# Editing a nanobody against dihydrofolate reductase

The target is a bacterial dihydrofolate reductase: MPFAPASQTVTIIAALSENRVIGRGGGLPWHLPADLKRFKKLTLGHPVIMGRRTFDSIKRPLPDRTNIVVTRDASFTAEGVVVAHGLDEALAQAGDGLVFVAGGAEIYGLALSRADRLELTVVHARVDGDVRFPAFDPRDWQCTADERHEVDERHAYAFSFRTYARCAVGATA

The starting nanobody, numbered sequentially rather than by an antibody scheme: QLQLVESGGGLVQAGGSMRLSCAASRNIDSYWTGWHRQAPGKQRELVAKINKGNTEYADSVKGRFTISRDNTKNTVYLQMNSLKVEDTAVYYCAADQFFFGDEYWGQGTQVTVSS

Predicted structure:
């Protein structure tokens, strides 16, 4: 088989409210155990790109994944972490295949124009918060999966796992 | 890896108050921590949880229970006021950390509310 050109699939993975809140007071305004398990399931074995503040909030690298931390701080190092000084460098360090971008807000903003897919958990509530997911045009994205979860004994909010693929240039509905 | 040990349970009369404590074996600042309970013959249910000032409460305890956390002592508290017989359960401390997907549970502490 002749060698195909190398390719990379950039996926943004995020949880956001209906009003696009992703953070409040340095944490999340909700707790969704099912989403935490989904995050692990989707990202395990793949590179994960995150901003410095997001890495600082988890305090240690995610196991069994290449952790790439984007920072402008030239002196930053951490055990078990690949350091990048911009999104382009982070994507180069990630290499071929499936690559996840896990926030925060600044990194999501930089990555949105580069992303091929969105793996979004939409929390079906409008909540107060001080950090938001960047606005994006839904006409640029096709929803390819939508799995709704209702409120239950472990989840105070209803939420949906939604997968989006970027529309081809000139795509028709 | 993270160990959680509950204390403060026991017998209390209806209308009374009780405070549960959950001591964590390491810093819990980056964790969602909280309390669940299981009455005999019932499914385990959320009571309250907290991360960095963000809180969630089950409807059945709103206004009566308050969750709090002291990160300098790595301890989560549940202040239970206006206790009812239906609050009788084993109360479990739980924690998980964003991005990691693993959950940690204590062994539980019995709360019994007598009429």
């Amino acid at each position: 088989m002749p060698f195909a050109p190398a390719s990379q699939t950039v996926t943004i993975i995020a949880a956001l409210s209906e009003n696009r809140v992703i953070g409040r007071g340095g944490g999340l305004p909700w707790h969704l155990p099912a989403d935490l398990k989904r995050f692990k399931k989707l990202t395990l074995g793949h590179p994960v790109i995150m901003g410095r503040r997001t890495f600082d909030s988890i305090k240690r690298p995610l196991p069994d994944r290449t952790n790439i931390v984007v920072t402008r701080d030239a002196s930053f190092t951490a055990e078990g972490v690949v350091v990048a000084h911009g999104l382009d460098e982070a994507l180069a360090q990630a290499g071929d295949g499936l690559v996840f971008v896990a926030g925060g807000a600044e990194i999501y903003g930089l990555a949105l124009s580069r992303a091929d897919r969105l793996e979004l958990t939409v929390v079906h509530a409008r909540v107060d918060g001080d950090v938001r997911f960047p606005a994006f045009d839904p006409r640029d994205w096709q929803c390819t999966a939508d799995e709704r979860h209702e409120v239950d004994e472990r989840h105070a909010y209803a939420f949906s796992f939604r997968t989006y693929a970027r529309c081809a240039v000139g795509a028709t509905a | 890896q993270l160990q959680l040990v509950e204390s403060g349970g026991g017998l209390v009369q209806a209308g009374g108050s009780m405070r549960l404590s959950c001591a964590a074996s390491r810093n819990i600042d980056s964790y969602w921590t909280g309390w669940h309970r299981q009455a005999p013959g019932k499914q385990r249910e959320l009571v309250a949880k907290i991360n960095k000032g963000n809180t969630e409460y089950a409807d059945s305890v709103k206004g009566r229970f308050t969750i709090s956390r002291d990160n300098t002592k790595n301890t989560v508290y549940l202040q239970m006021n206006s206790l009812k017989v239906e609050d009788t359960a084993v109360y479990y401390c739980a924690a998980d950390q964003f991005f990691f997907g693993d959950e940690y549970w204590g062994q539980g502490t019995q709360v019994t509310v007598s009429s």

Every structure and outcome here is a computational prediction, and none comes from a laboratory measurement.

## Step 1: Asp102→Tyr

What happens when an aromatic ring replaces the acid at binder position 102, in CDR3? The starting design, our first template, has no reliable pose on the target, so Asp102 has no assignable contacts.

Result: The edit is predicted to destabilize the complex, and the template stays. The pose remains uncertain, leaving no contacts to explain why.

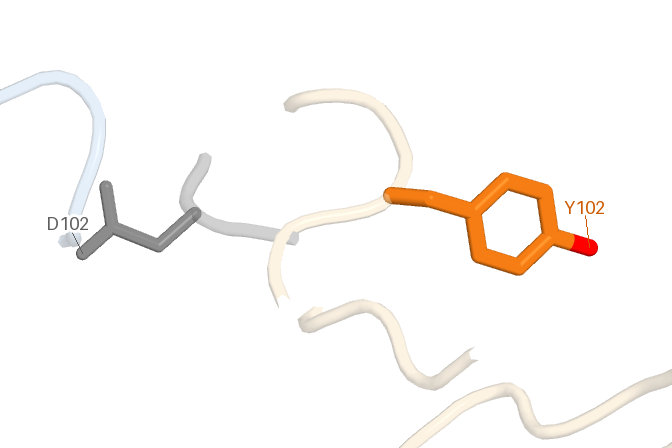
Asp102→Tyr, with the old binder laid onto the new pose, the old side chain gray and the new one orange; target residues, elsewhere blue, are too distant to draw. Each close-up shows one of several predicted models, with close polar atoms joined by dashes; only those that persist from model to model count as bonds in the text.

## Step 2: Tyr31→Gln

Does the binder's CDR1 prefer a flexible amide to the ring of Tyr31, whose partners are also unknown?

Result: Glutamine is predicted to destabilize the complex and is dropped. Neither version settles into a pose that could suggest a cause.

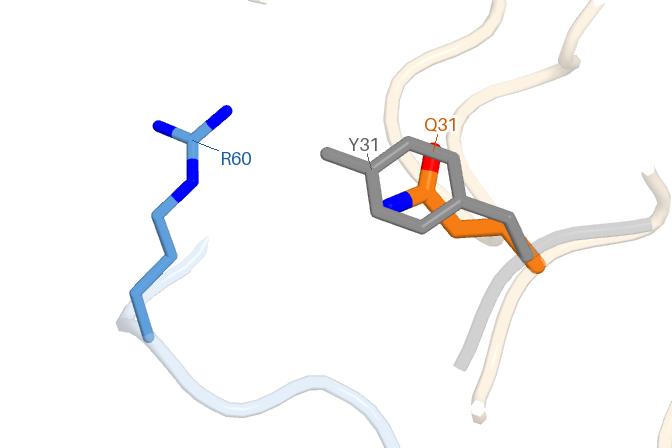
Tyr31→Gln, shown with target Arg60.

## Step 3: Asp96→Gln

Binder Asp96, in CDR3, cannot be placed against the target either. How does a longer, uncharged side chain fare?

Result: The prediction is a less stable complex, so Asp96 stays. Charge or length could matter, but there is still no dependable structure to consult.

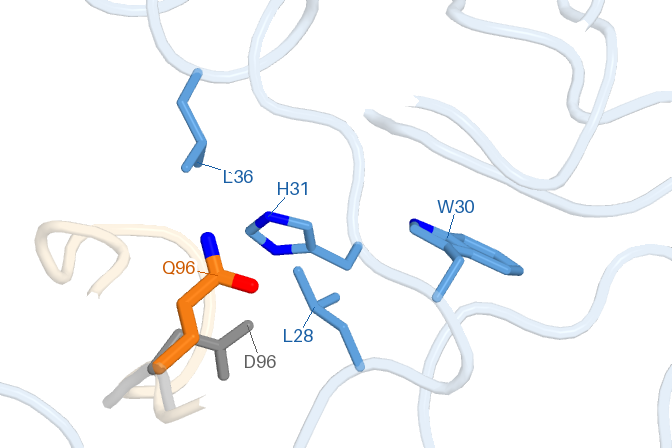
Asp96→Gln with target Leu28, Trp30, His31 and Leu36, the old binder overlaid on the new pose.

## Step 4: Asp102→Asn

What if binder Asp102, still without defined partners, keeps its shape but loses its charge?

Result: This edit, too, is predicted to destabilize the complex and is set aside. The pose is unresolved, though the setbacks with both tyrosine and asparagine hint that the negative charge is useful.

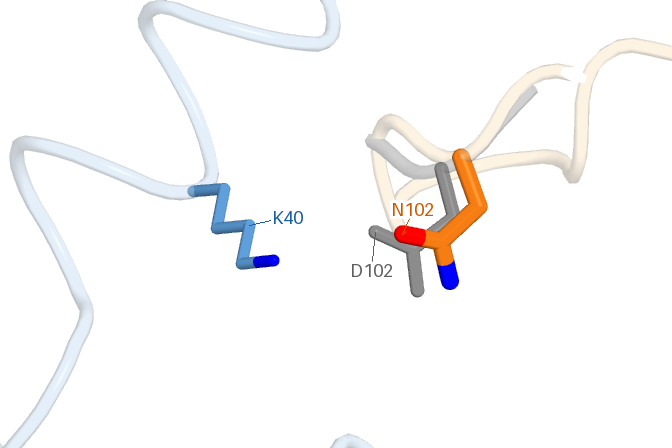
Asp102→Asn, shown with target Lys40.

## Step 5: Ser30→Asn

Binder Ser30 is a small polar CDR1 residue whose contacts are uncertain. Would a larger polar group suit the position?

Result: Asparagine is expected to destabilize the complex, so serine remains. Without a trustworthy pose, the reason is open.

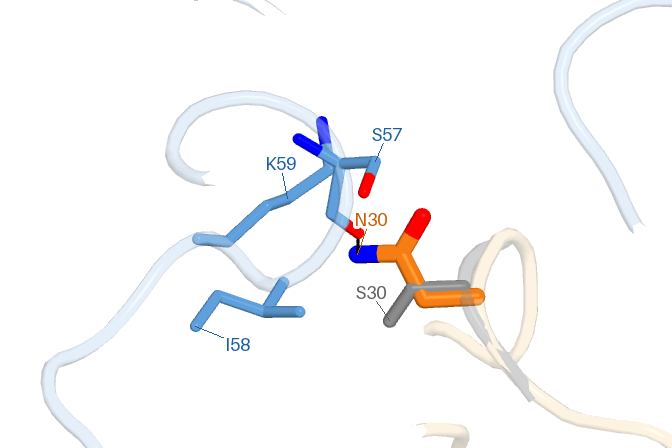
Ser30→Asn, shown with target Ser57, Ile58 and Lys59.

## Step 6: Phe98→Ile

Binder Phe98, in CDR3, likewise has no assignable contacts. What comes of trading its flat ring for a smaller, branched hydrocarbon?

Result: The edit is predicted to stabilize the complex greatly, and this variant becomes the template. The nanobody now takes a well-defined pose, with Ile98 against target Leu28. Both side chains are hydrophobic, so the gain probably comes from shape: isoleucine may let the loop seat more easily.

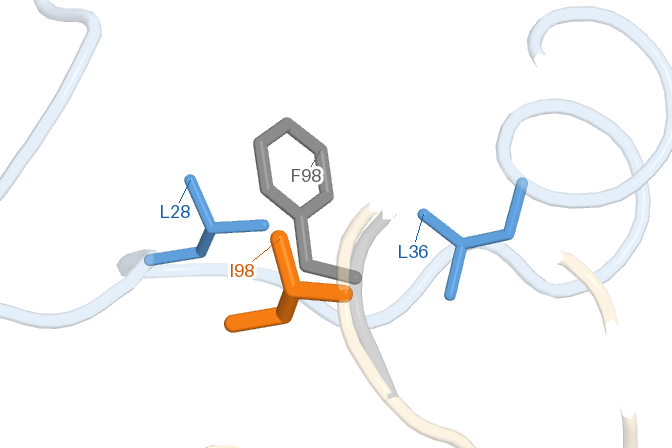
Phe98→Ile, shown with target Leu28 and Leu36.

## Step 7: Phe100→Met

In the binder's CDR3, Phe100 rests against target Ile58, Arg60, Leu62 and Pro63. Can a flexible methionine do the same job?

Result: The swap is predicted to destabilize the complex and is not kept. Met100 retains target Leu62 and Pro63 but loses Ile58 and Arg60. Elsewhere, binder Ser30 meets target Ile58, while binder Asp96 leaves target Leu36. The broad ring probably covers this patch better than a thin chain.

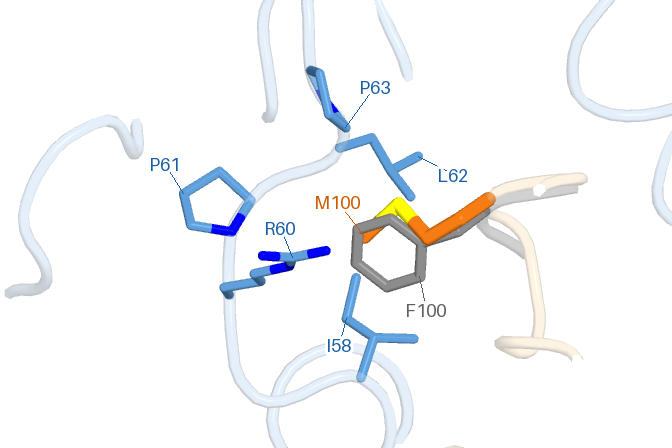
Phe100→Met among target Ile58, Arg60, Pro61, Leu62 and Pro63.

## Step 8: Phe99→Met

Next door, binder Phe99 contacts target Phe39, Thr54 and Ile58. What does methionine do here?

Result: A large destabilization is predicted, and the template is unchanged. Met99 keeps target Phe39 but exchanges Thr54 and Ile58 for Leu36 and Leu62. Among other shifts, binder Lys52 gains a hydrogen bond to the target backbone at Ser57, while binder Trp32 loses one at Trp30. With gains and losses across the interface, no single contact explains the drop.

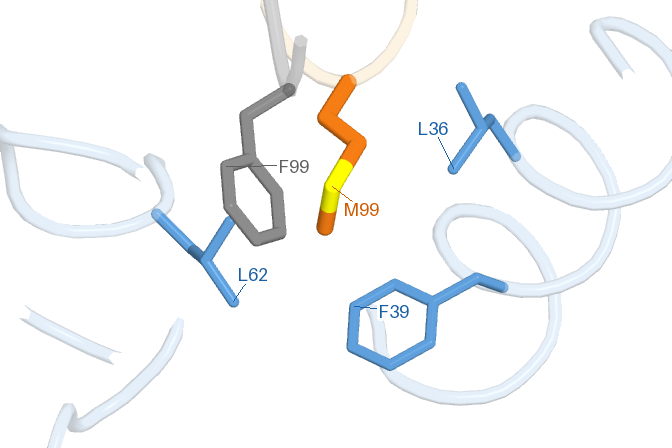
Phe99→Met with target Leu36, Phe39 and Leu62, the old binder overlaid on the new pose.

## Step 9: Asn51→Phe

Binder Asn51, in CDR2, hydrogen-bonds to the backbone of target Leu28. Could a hydrophobic ring serve in its place?

Result: Phenylalanine is predicted to destabilize the complex severely and is discarded. The nanobody no longer has a reliable pose. The ring cannot make the amide's hydrogen bond, and it may also crowd the target loop.

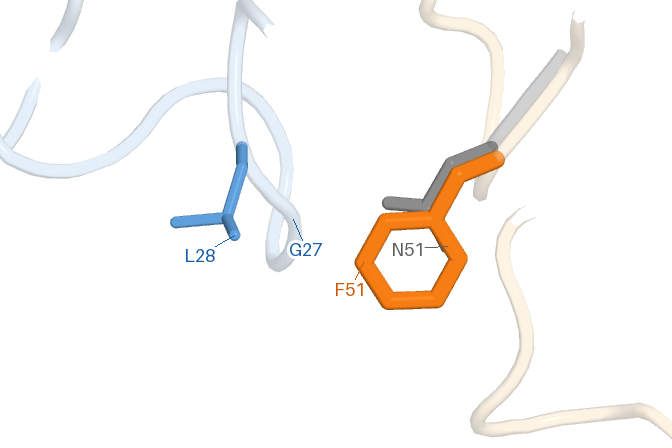
Asn51→Phe, shown with target Gly27 and Leu28.

## Step 10: Ser30→Leu

In the current template, binder Ser30 only grazes target Ser57 and Ile58. What does a longer, nonpolar side chain make of that spot?

Result: The modelled complex is far less stable, so Ser30 stays. The pose becomes uncertain. Since asparagine also fared worse, this position may have little room for anything larger than serine.

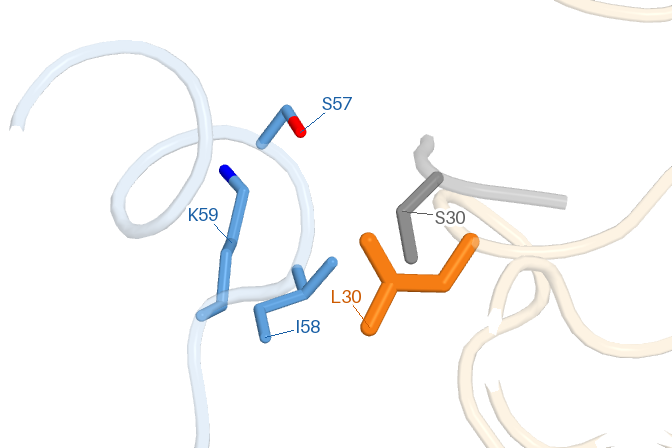
Ser30→Leu, shown with target Ser57, Ile58 and Lys59.

## Step 11: Glu103→Thr

Binder Glu103, in CDR3, forms a salt bridge with target Arg154. How does the complex respond to a short, neutral threonine?

Result: The edit is predicted to destabilize it sharply and is rejected. Thr103 hardly reaches the arginine, and the salt bridge is gone. Glutamate likely supplies both the length and the charge that this pairing needs.

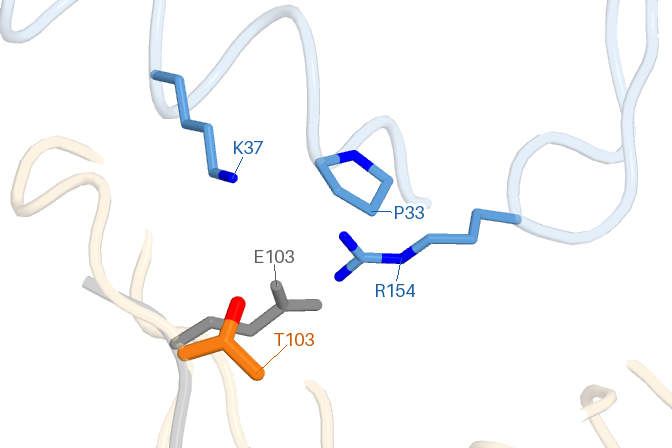
Glu103→Thr, shown with target Pro33, Lys37 and Arg154.

## Step 12: Glu56→Val

Binder Glu56, in CDR2, hydrogen-bonds to the backbone of target His31. What if a compact nonpolar residue takes over?

Result: Valine is predicted to stabilize the complex and joins the template. It lies against target Trp30, and binder Trp32 gains contact with target Leu28. Binder Trp32 and Lys49 give up hydrogen bonds to the target backbone at Trp30 and Arg154, respectively. The new hydrophobic packing seems to outweigh the lost polar contacts.

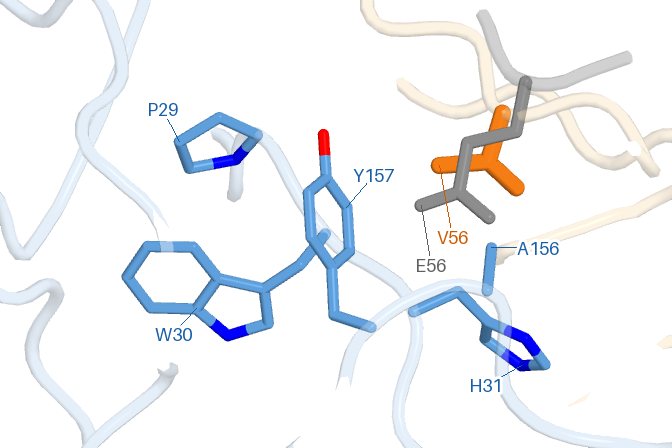
Glu56→Val near target Pro29, Trp30, His31, Ala156 and Tyr157.

## Step 13: Val56→Asn

Binder Val56 now leans on target Trp30. Does a polar residue of similar size work there?

Result: Asparagine is expected to destabilize the complex strongly, so valine stays. Asn56 leaves Trp30 and merely brushes target Ala156 and Tyr157. Binder Trp32 and Lys49 recover their hydrogen bonds to the target backbone, but Trp32 parts from target Leu28. Again, packing appears to count for more here.

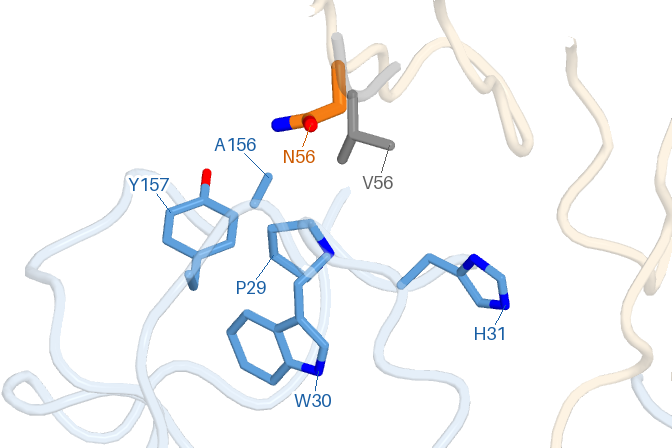
Val56→Asn near target Pro29, Trp30, His31, Ala156 and Tyr157.

## Step 14: Val56→Trp

What about offering target Trp30 a large aromatic partner in place of binder Val56?

Result: The prediction is a heavily destabilized complex, and the edit is dropped. No dependable pose remains. Taken with glutamate and asparagine, this suggests that the site favors a side chain that is both nonpolar and small.

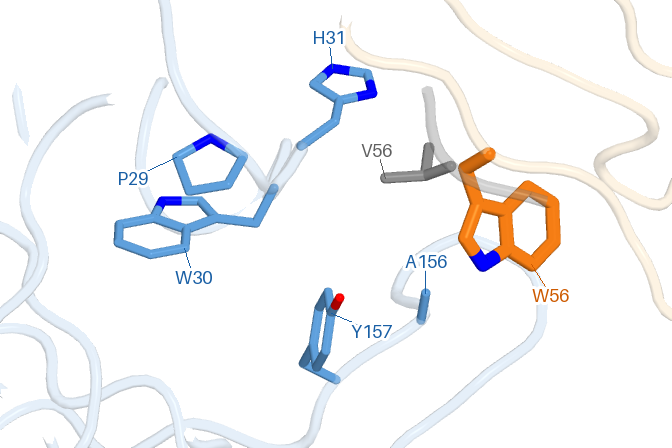
Val56→Trp near target Pro29, Trp30, His31, Ala156 and Tyr157.

## Step 15: Phe99→Met

In the Val56 template, binder Phe99 touches target Phe39, Thr54, Ile58 and Leu62. How does methionine fare in this setting?

Result: This time it is predicted to stabilize the complex greatly, and it enters the template. Met99 nestles against target Phe39 and Leu62. Binder Asp102 switches its salt bridge from target Lys40 to Arg60, while binder Trp32 and Asp96 lose packing against target Leu28 and His31, respectively.

The templates here and in step 8 differ only at binder position 56, so the effect of Met99 depends on a residue in another loop. Perhaps Val56 seats the nanobody so that a flexible chain fits better than a rigid ring.

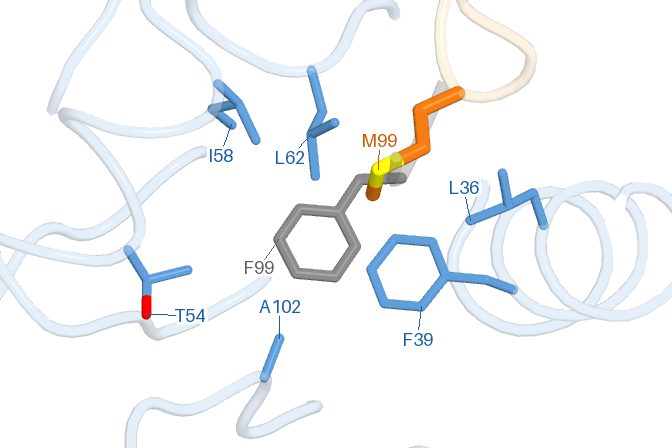
Phe99→Met among target Leu36, Phe39, Thr54, Ile58 and Leu62.

## Step 16: Asn54→Trp

Binder Asn54, in CDR2, hydrogen-bonds to the target backbone at Arg24 and Leu28 and sits against Leu28 and Pro29. Can tryptophan's broad surface stand in for those interactions?

Result: Tryptophan is predicted to destabilize the complex badly and is not adopted. The binder can no longer be placed with confidence. A small amide probably fits this glycine-rich target loop in a way that a bulky ring cannot.

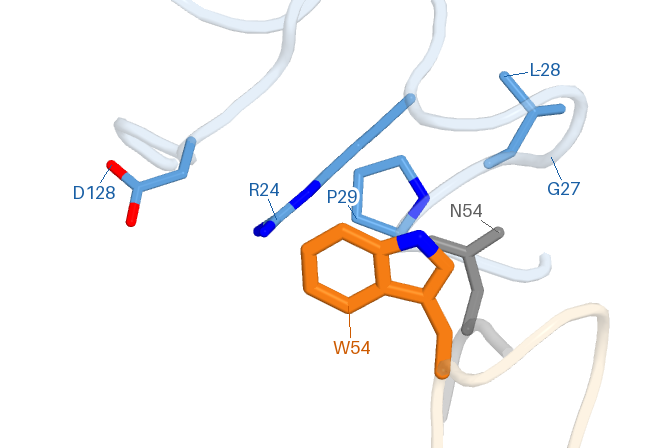
Asn54→Trp, shown with target Arg24, Gly27, Leu28, Pro29 and Asp128.

## Step 17: Ile98→Phe

Binder Ile98 now contacts target Pro33 and Leu36. With Val56 and Met99 in place, what does restoring the original ring do?

Result: The reversal is predicted to destabilize the complex, so Ile98 stays. Phe98 lies against target Leu28 and Ile58 instead. Despite some new contacts elsewhere, target Arg60 loses its salt bridge with binder Asp102 and ends up near the like-charged binder Arg26. The ring may push the binder into a less favorable position, consistent with step 6.

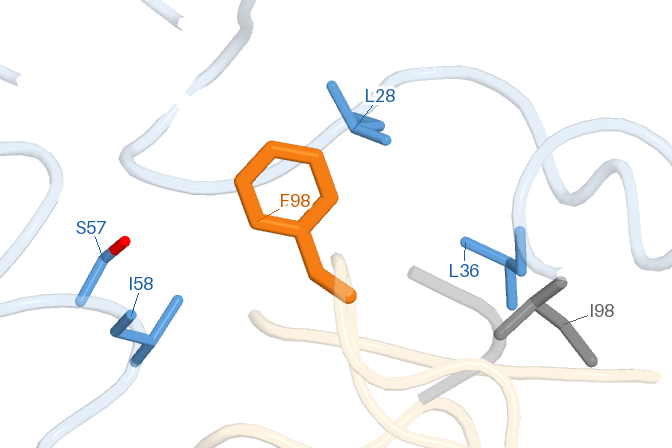
Ile98→Phe with target Leu28, Leu36, Ser57 and Ile58, the old binder overlaid on the new pose.

## What this target wants from a binder

The best design carries Phe98→Ile, Glu56→Val and Phe99→Met, and is predicted to form a far more stable complex than the start, with a well-defined interface.

Its sequence is: QLQLVESGGGLVQAGGSMRLSCAASRNIDSYWTGWHRQAPGKQRELVAKINKGNTVYADSVKGRFTISRDNTKNTVYLQMNSLKVEDTAVYYCAADQIMFGDEYWGQGTQVTVSS

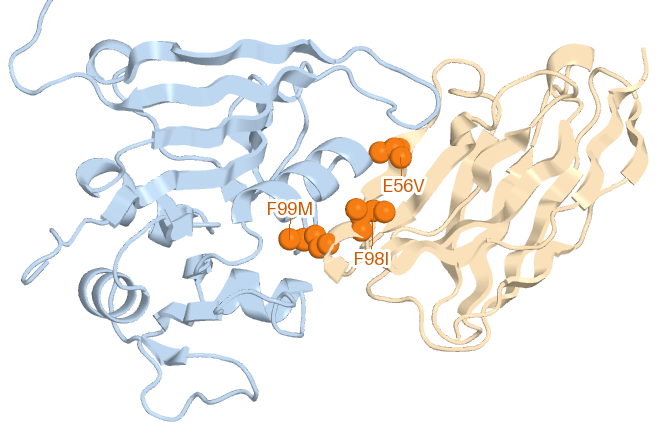
The whole final complex, with the target pale blue, the binder pale orange, and Val56, Ile98 and Met99 as orange spheres.

The predictions favor a hydrophobic stretch in CDR3 with a particular shape at each position. Branched Ile98 meets target Pro33 and Leu36, and aromatic Phe100 spans target Ile58, Arg60, Leu62 and Pro63. Between them, flexible Met99 reaches target Phe39 and Leu62, although it is favored with valine at binder position 56 and disfavored with glutamate there.

Polar residues flank that stretch. Binder Asp96 and Gln97 hydrogen-bond to target His31 and Arg60, respectively, while binder Asp102 and Glu103 form salt bridges with target Arg60 and Arg154. The predicted case for keeping an acid is strongest at 103, since 96 and 102 were varied only before there was a reliable pose.

In CDR2, the predictions favor small amides at 51 and 54, with Asn54 bonding to the target backbone, and a compact nonpolar residue at 56 against target Trp30. They argue against large rings at binder positions 51, 54, 56 and 98, against enlarging Ser30, and against giving up the rings of Tyr31 and Phe100 or the CDR3 acids.